The site on ribose-5-phosphate isomerase, a bacterial enzyme, posed a mixed chemical problem: aromatic loop residues and helical leucines lay among charged, mostly acidic side chains. Covering such a surface means displacing water from nonpolar and charged groups alike.

Target sequence: MRLVIGADHAGFEAKEKLKKFLQGLGHEVSDFGCYSTDPVDFPDVALLVGEAVRKKEFDRAVLVDGFNGAMPLAANKLAGIRAVAAYDIISARFAAAHEDCNVLCLGGKTHGELALQEMLKVWLNTPFEGGKYQKRLDKITAIEQRCC

Starting minibinder, 93 residues: SRRERARRYREVARAIRAIVRIFEGDGPPREKFRRALRYVDRKEREGLLSEEDARALKSLAQAMQIAALHGDPDGWRERGKRKARRILERIAQ

The predicted pose of the binder on its target:
């Protein structure tokens, strides 16, 4: 799968480990920063990553901040982005199954590397169920169009 | 060694000039950033840039893209000059 990954400084170290993990699973992973622990404003990263997914240049994205509130907040301002914060296997699974999540958001300071890796695997391997869940997502699309 | 440091300096300076040339060209800042990333990734794969230097150059390109996106259209030049100077000074010490 063609993936893009991004983080602010608080998520940088986790992002580096998750990039290697995803590459080890055989995914093509592009890294849109940040590239050190120097401060970076999370909206700037979320915009760059989200635009690439919205334009279909990548299939899905991973965004990492410290505590998993900032990246989904910023990314969800972009029409066509369905960014979901995952905190466990259950939220990661239903991000895929019910929300057709195209941007999974993770907290680099709230979870250890193994937990984050398992959330990624579940999200990447769980198909969207469609049906009534698609109808609910269409209502989100209508909200986006009304606000533009 | 001194010879190794001089080679490292030249390769990083060459990469900085390439990134600046990308940002002087046409197109939106996000596309310029992506071209800069591809350039740096290629040079790292070719063994011409270390992982450390590749990260510094990507941080440079990111700072330039953000400045171009949010500030004065020419703000990326000043931001880029400052960051590039710091990178090269660190190598030269």
């Amino acid at each position: 799968m063609r993936l893009v990954i991004g983080a602010d400084h608080a998520g940088f170290e986790a992002k580096e480990k998750l990039k290697k993990f995803l590459q080890g699973l055989g995914h093509e992973v592009s890294d849109f920063g940040c590239y050190s622990t120097d401060p970076v404003d999370f909206p700037d990263v979320a915009l760059l990553v989200g635009e690439a997914v919205r334009k279909k240049e990548f299939d899905r994205a991973v965004l990492v901040d410290g505590f998993n509130g900032a990246m989904p907040l910023a990314a969800n301002k972009l029409a066509g982005i369905r960014a979901v914060a995952a905190y466990d296997i259950i939220s990661a699974r239903f991000a895929a199954a019910h929300e057709d999540c195209n941007v999974l958001c993770l907290g680099g300071k709230t979870h250890g590397e193994l937990a984050l890796q398992e959330m990624l695997k579940v999200w990447l391997n769980t198909p969207f169920e469609g049906g009534k869940y698609q109808k609910r997502l269409d209502k989100i699309t209508a909200i986006e169009q009304r606000c533009c | 060694s001194r010879r190794e440091r001089a080679r490292r300096y030249r390769e990083v300076a060459r990469a900085i000039r390439a990134i600046v040339r990308i940002f002087e060209g046409d197109g939106p800042p996000r596309e310029k950033f992506r071209r800069a990333l591809r350039y740096v990734d290629r040079k790292e794969r070719e063994g011409l840039l270390s992982e450390e230097d590749a990260r510094a150059l990507k941080s440079l390109a990111q700072a330039m893209q953000i400045a171009a996106l949010h500030g004065d259209p020419d703000g990326w030049r000043e931001r880029g000059k400052r960051k590039a100077r710091r990178i090269l000074e660190r190598i030269a010490q």

All structures and binding outcomes were computed predictions, and none was tested by experiment. Initially, binder helix 2 lay against target F32, Y35, L48 and E57, while helix 3 reached target E16, Y35 and D44. Each round mutated the current lead, the best design up to that point.

## Round 1

Binder mutations R30P, R38I and G80A were made together. R30 had rested on target L48, while the other two had no stable target contact. The predicted binding verdict was much worse. P30 only grazed target L48, and proline may also have disturbed helix 2, although its effect was not isolated.

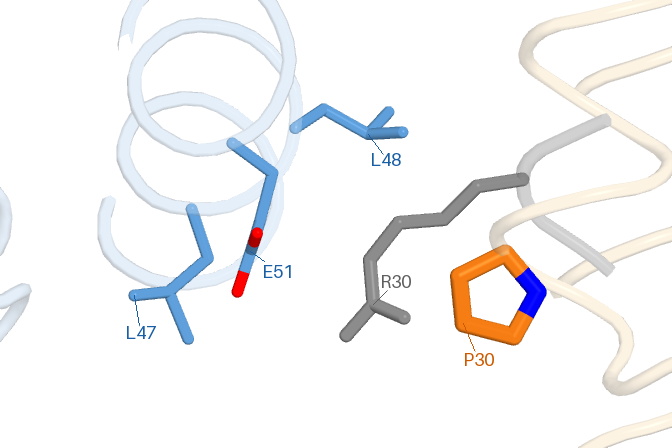
R30P near target L47, L48 and E51, with the old side chain gray, the new one orange and target residues blue. Each close-up shows one of several predicted models, with close polar atoms joined by dashes; some don't hold up in repeat predictions, and the text doesn't count them.

## Round 2

L37V shortened a binder side chain that lay against target F32. It gave a worse predicted binder. V37 still touched that ring, so the shorter, branched valine probably fitted less closely or suited the helix less well.

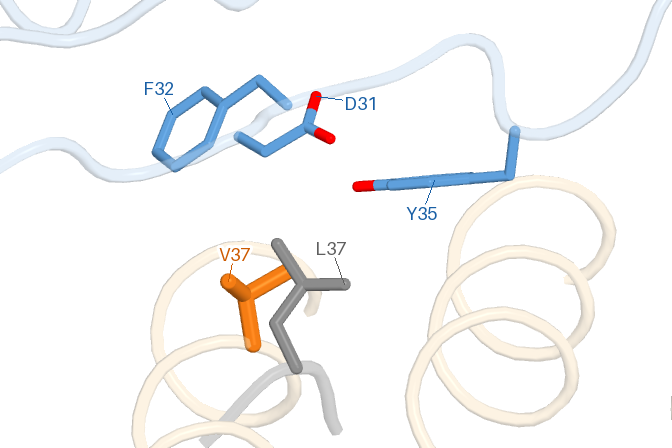
L37V with target D31, F32 and Y35.

## Round 3

R30F, K58Y and I66H put rings at binder positions that had touched target L48, Y35 and D44, respectively. Modelled binding deteriorated sharply versus the current lead. The variant could not be placed reliably, leaving no contacts to explain the loss.

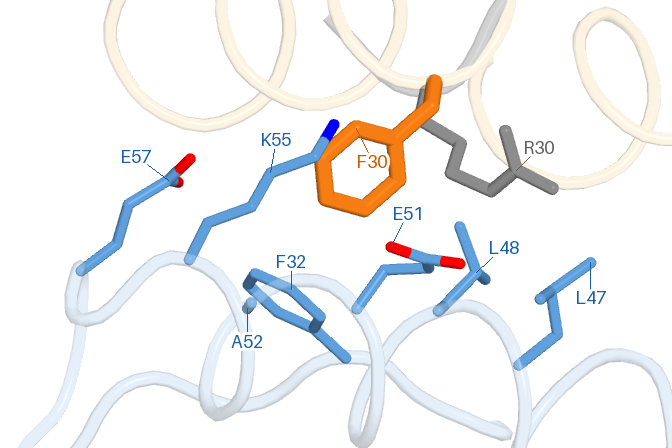
R30F among target F32, L48, E51, A52 and E57.

## Round 4

Binder mutations R30P and G80A were combined with H70E. R30 had touched target L48, H70 had hydrogen-bonded to target D44, and G80 had no regular partner. The computed verdict was far weaker binding. P30 scarcely reached target L48, and E70 made no lasting contact. Repulsion from the target aspartate was plausible, but the other two mutations had also accompanied the large loss in round 1.

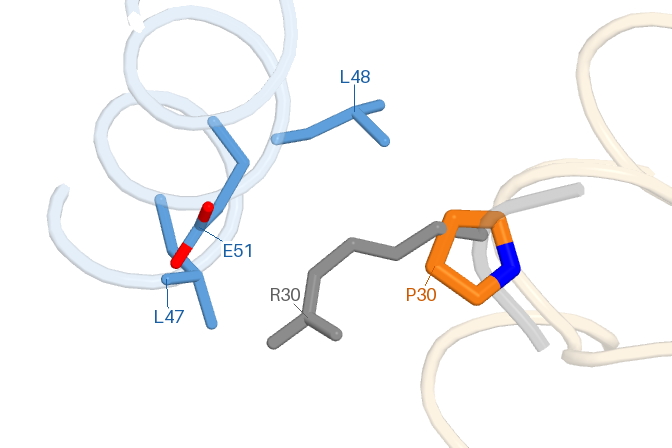
R30P beside target L47, L48 and E51.

## Round 5

K58L replaced the binder lysine lying against target Y35. The result was a worse binder in the prediction. L58 kept that contact, but binder F33 lost target F32. Lysine's reach or positive charge may have helped seat the binder on this acidic surface.

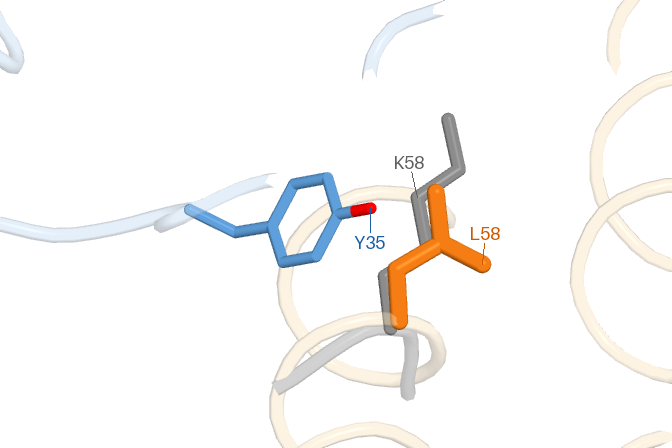
K58L with target Y35.

## Round 6

The binder received F33P, R55K and H70F. F33 had contacted target F32, Y35 and L48, R55 had formed a salt bridge with target E16, and H70 had hydrogen-bonded to target D44. Predicted binding fell far below that of the current lead. No dependable arrangement emerged. Proline in helix 2 and a ring unable to hydrogen-bond to the aspartate were both possible causes.

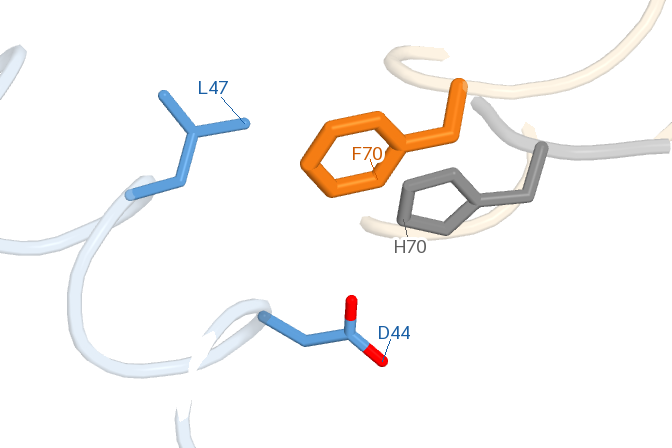
H70F with target D44 and L47.

## Round 7

F33W, R34K and Q62K altered the binder opposite the aromatic loop. F33 had touched target F32, Y35 and L48, R34 had touched target F32 and paired with E57, and Q62 had met target Y35. The verdict on modelled binding was much worse. The binder's position became uncertain, and no single mutation could be blamed.

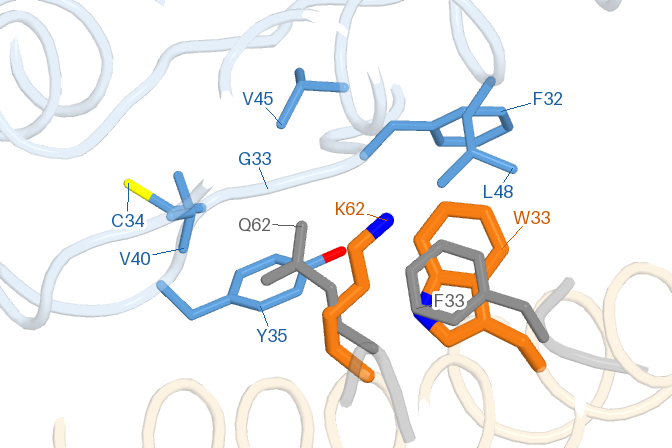
F33W and Q62K near target F32, Y35, V45 and L48.

## Round 8

K58D reversed the charge of the binder residue resting on target Y35. This made a far worse predicted binder, with no reliable placement. Together with the smaller loss from leucine, it suggested that the position preferred a long, positive side chain and tolerated a short acid poorly.

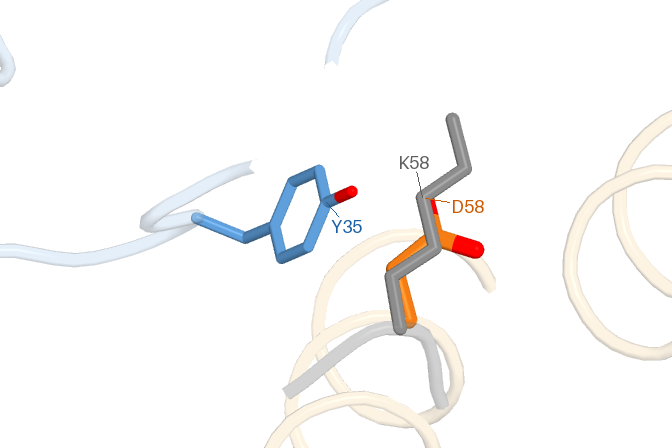
K58D with target Y35.

## Round 9

Binder mutations R55K, H70Q and R82A changed the partner of target E16, the partner of target D44 and a residue without a stable contact, respectively. Computed binding declined relative to the current lead. K55 preserved the salt bridge, whereas Q70 lost the hydrogen bond. That loss was a likely contributor, though it was not tested alone.

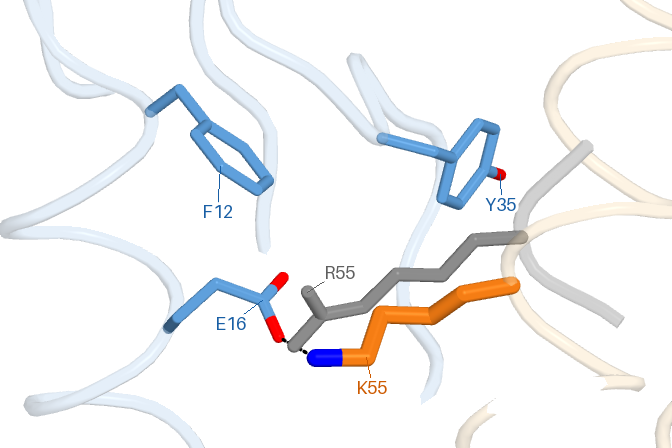
R55K with target F12, E16 and Y35.

## Round 10

R30A, R34N and L37G shrank binder side chains that together had covered target L48, F32 and E57. The predicted verdict was a large loss of binding. No trustworthy complex was obtained, perhaps because helix 2 had surrendered much of its contact surface and gained a flexible glycine.

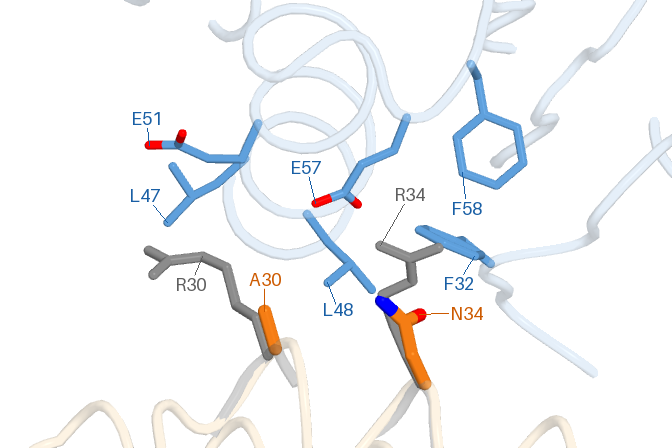
R30A and R34N, with the variant laid onto the earlier pose, near target F32, L48 and E57.

## Round 11

L37E placed an acid where the binder's leucine had met target F32. The model indicated a much worse binder and could not settle on its position. Burying charge against a phenyl ring was probably costly, and the valine and glycine variants were also consistent with a need for leucine-sized nonpolar bulk.

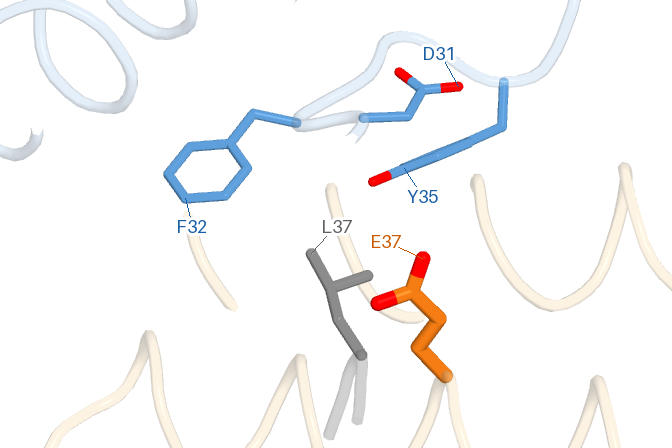
L37E with target D31, F32 and Y35.

## Round 12

The binder received F33I, R55F and I66A. F33 had touched target F32, Y35 and L48, R55 had paired with target E16, and I66 had rested on target D44. Predicted binding held roughly steady versus the current lead, which was retained.

The binder shifted: I33 only brushed target L48, R30 left it, and A66 had no stable partner. Meanwhile, F55 lay against target F12, E16 and Y35, binder E31 formed a salt bridge with target K55, and binder D41 hydrogen-bonded to target S30. Gains and losses apparently cancelled.

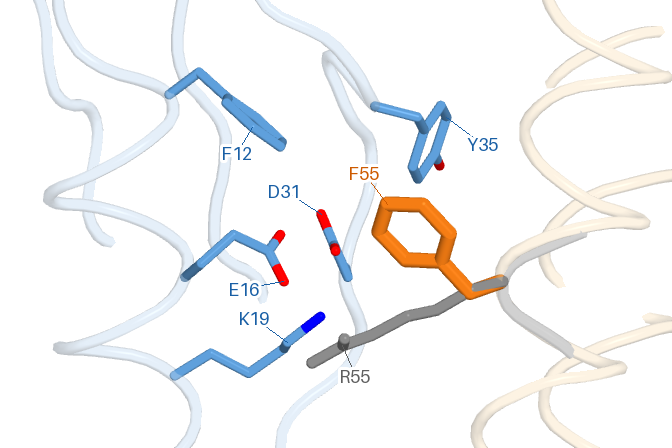
R55F, with the old binder laid onto the new pose, near target F12, E16 and Y35.

## Round 13

R34M, K58W and S59W came next. Binder R34 had engaged target F32 and E57, while K58 had rested on target Y35 and S59 had skimmed it. The computed binding verdict was far worse. No clear docking position remained, so crowding by the adjacent tryptophans was only a conjecture.

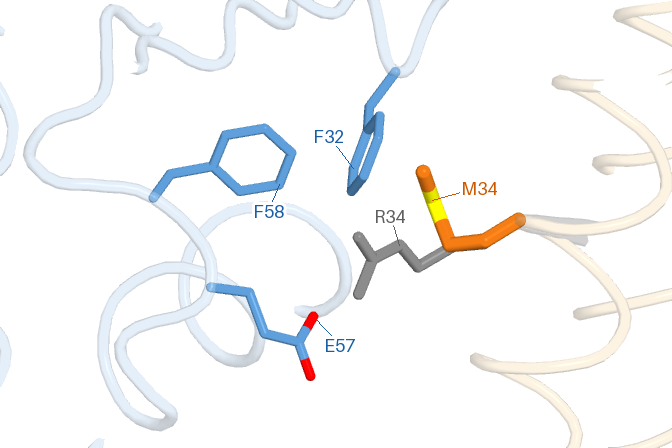
R34M, with the variant laid onto the earlier pose, near target F32, E57 and F58.

## Round 14

S1Q, F33P and Q62R were combined. Binder S1 had no stable contact, F33 had touched target F32, Y35 and L48, and Q62 had met target Y35. The outcome was a worse predicted binder.

In a shifted arrangement, P33 disengaged, binder R30 left target L48 and binder R34 left target F32. R62 lay against target F32, Y35 and L48 and hydrogen-bonded to the tyrosine, and helix 3 gained further contacts. These seemingly compensated only partly for the losses along helix 2.

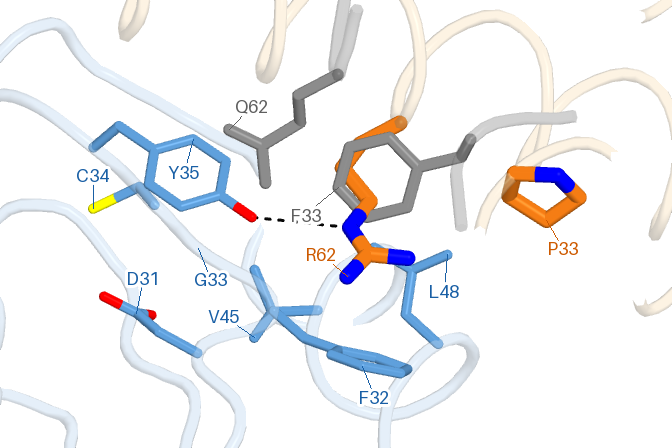
Q62R and F33P near target F32, Y35 and L48.

## Round 15

R34V replaced the binder arginine that had touched target F32 and formed a salt bridge with target E57. Modelled binding improved over the current lead, still the starting design, and the mutation was carried forward. V34 kept the contact with target F32 without the salt bridge, and binder E31 no longer sat near target E57. Reduced repulsion may have helped, but that pair had also separated in poorer variants, so the contacts did not fully explain the gain.

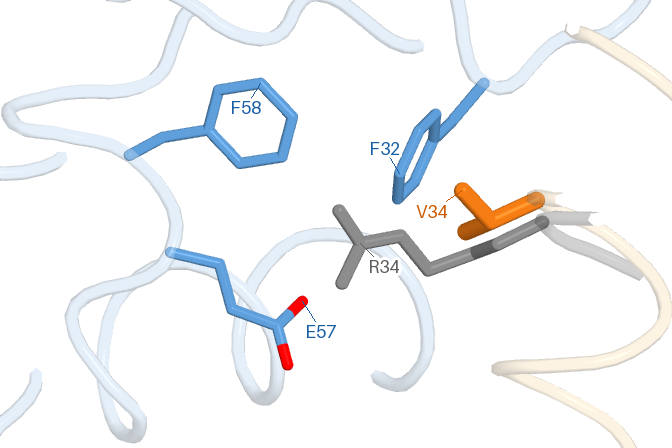
R34V with target F32, E57 and F58.

## Round 16

V34R restored the binder's arginine, alongside D41A and Q65I. V34 had touched target F32, D41 had no stable partner, and Q65 had grazed target L48. The predicted binding verdict was an improvement, and the variant became the current lead.

I65 sat against target L48, and R34 against target F32 and F58. Binder Q62 gained a hydrogen bond to the backbone of target F32, and binder R30 reached target E51 and A52, although binder F33 lost target Y35. Because position 34 had simply reverted, the advantage over the start came from D41A, Q65I or both, plausibly through better nonpolar coverage of the target leucine.

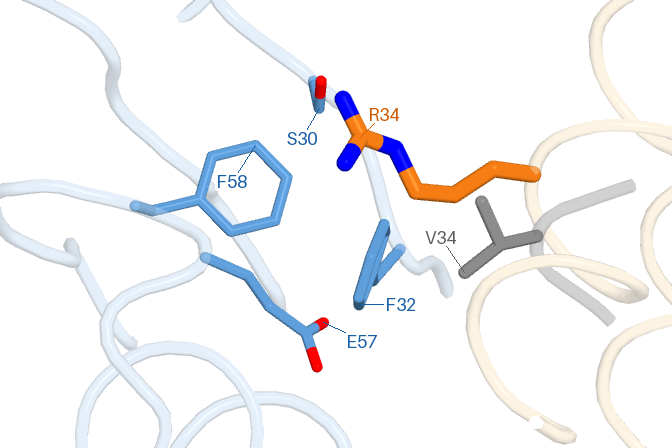
V34R with target S30, F32, E57 and F58.

## Round 17

P28S, H70Y and P73D changed two binder loop prolines without stable contacts and the histidine hydrogen-bonded to target D44. There was essentially no change in predicted binding, and the mutations were not kept. Y70 maintained the hydrogen bond and lay against target D44 and L47. Binder L69 also reached target L47, but binder R30 lost target L48. That loss or looser loops may have offset the added contact.

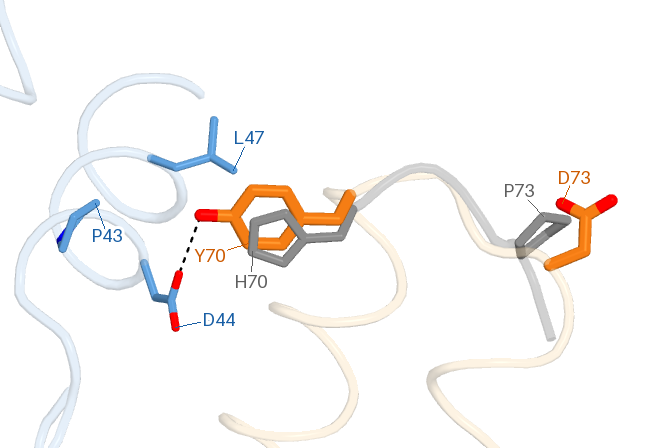
H70Y and P73D with target P43, D44 and L47.

## Round 18

H70Y was combined with R30L and A68I. Binder H70 had hydrogen-bonded to target D44, R30 had touched target L48, E51 and A52 and formed a salt bridge with E57, and A68 had no stable contact. Computed binding improved over the current lead, and all three mutations were kept.

L30 rested on target E51 and A52, while I68 remained without a partner. Y70 again hydrogen-bonded to target D44 and, with binder L69, covered target L47. Binder R34 regained its salt bridge with target E57, and binder R55 met target Y35. Broader nonpolar contact probably helped, but tyrosine had brought no net gain with its round 17 companions, and no mutation could be credited alone.

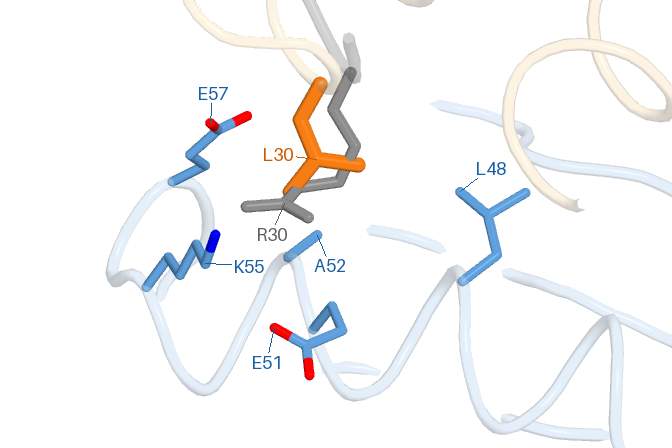
R30L with target L48, E51, A52, K55 and E57.

## Final design and site preferences

The round 18 design was the best overall and was predicted to bind far better than the start, with a confidently modelled interface. It carried R30L, D41A, Q65I, A68I and H70Y.

Final sequence: SRRERARRYREVARAIRAIVRIFEGDGPPLEKFRRALRYVARKEREGLLSEEDARALKSLAQAMIIAILYGDPDGWRERGKRKARRILERIAQ

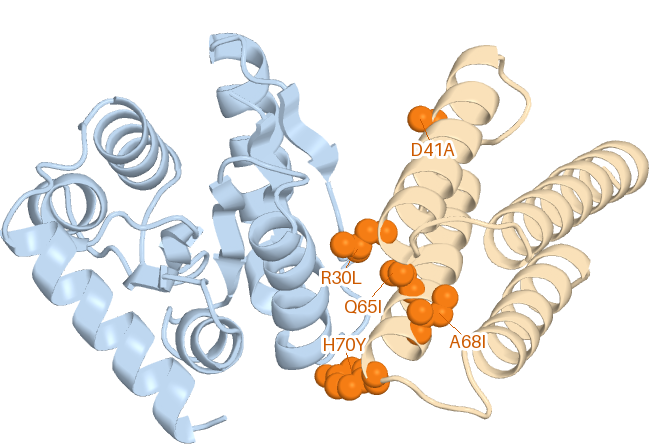
The final complex, with the target pale blue, the binder pale orange and side chains that differ from the start as orange spheres.

The predictions favored a binder that covered both the aromatic loop and the helical leucines. Binder F33, R34 and L37 surrounded target F32, with leucine preferred at 37 and either valine or arginine workable at 34. The long side chains of binder R55, K58 and Q62 lay against target Y35, with lysine preferred at 58 and the glutamine hydrogen-bonding to the loop backbone. Nonpolar binder F33, I65 and L69 together covered target L48 and L47, and binder L30 extended the contact to target E51 and A52. At target D44, the best designs placed binder I66 beside a hydrogen-bonding ring at 70, either histidine or tyrosine.

The clearest things to avoid in the binder were acids at 37 or 58, followed by valine at 37 and leucine at 58. Prolines at 30 or 33, aromatics at 58 and loss of the hydrogen bond at 70 also accompanied poorer predicted binding, though only in combination with other mutations. Individual salt bridges could be given up, while the favored designs consistently kept contact with target F32, Y35 and L48.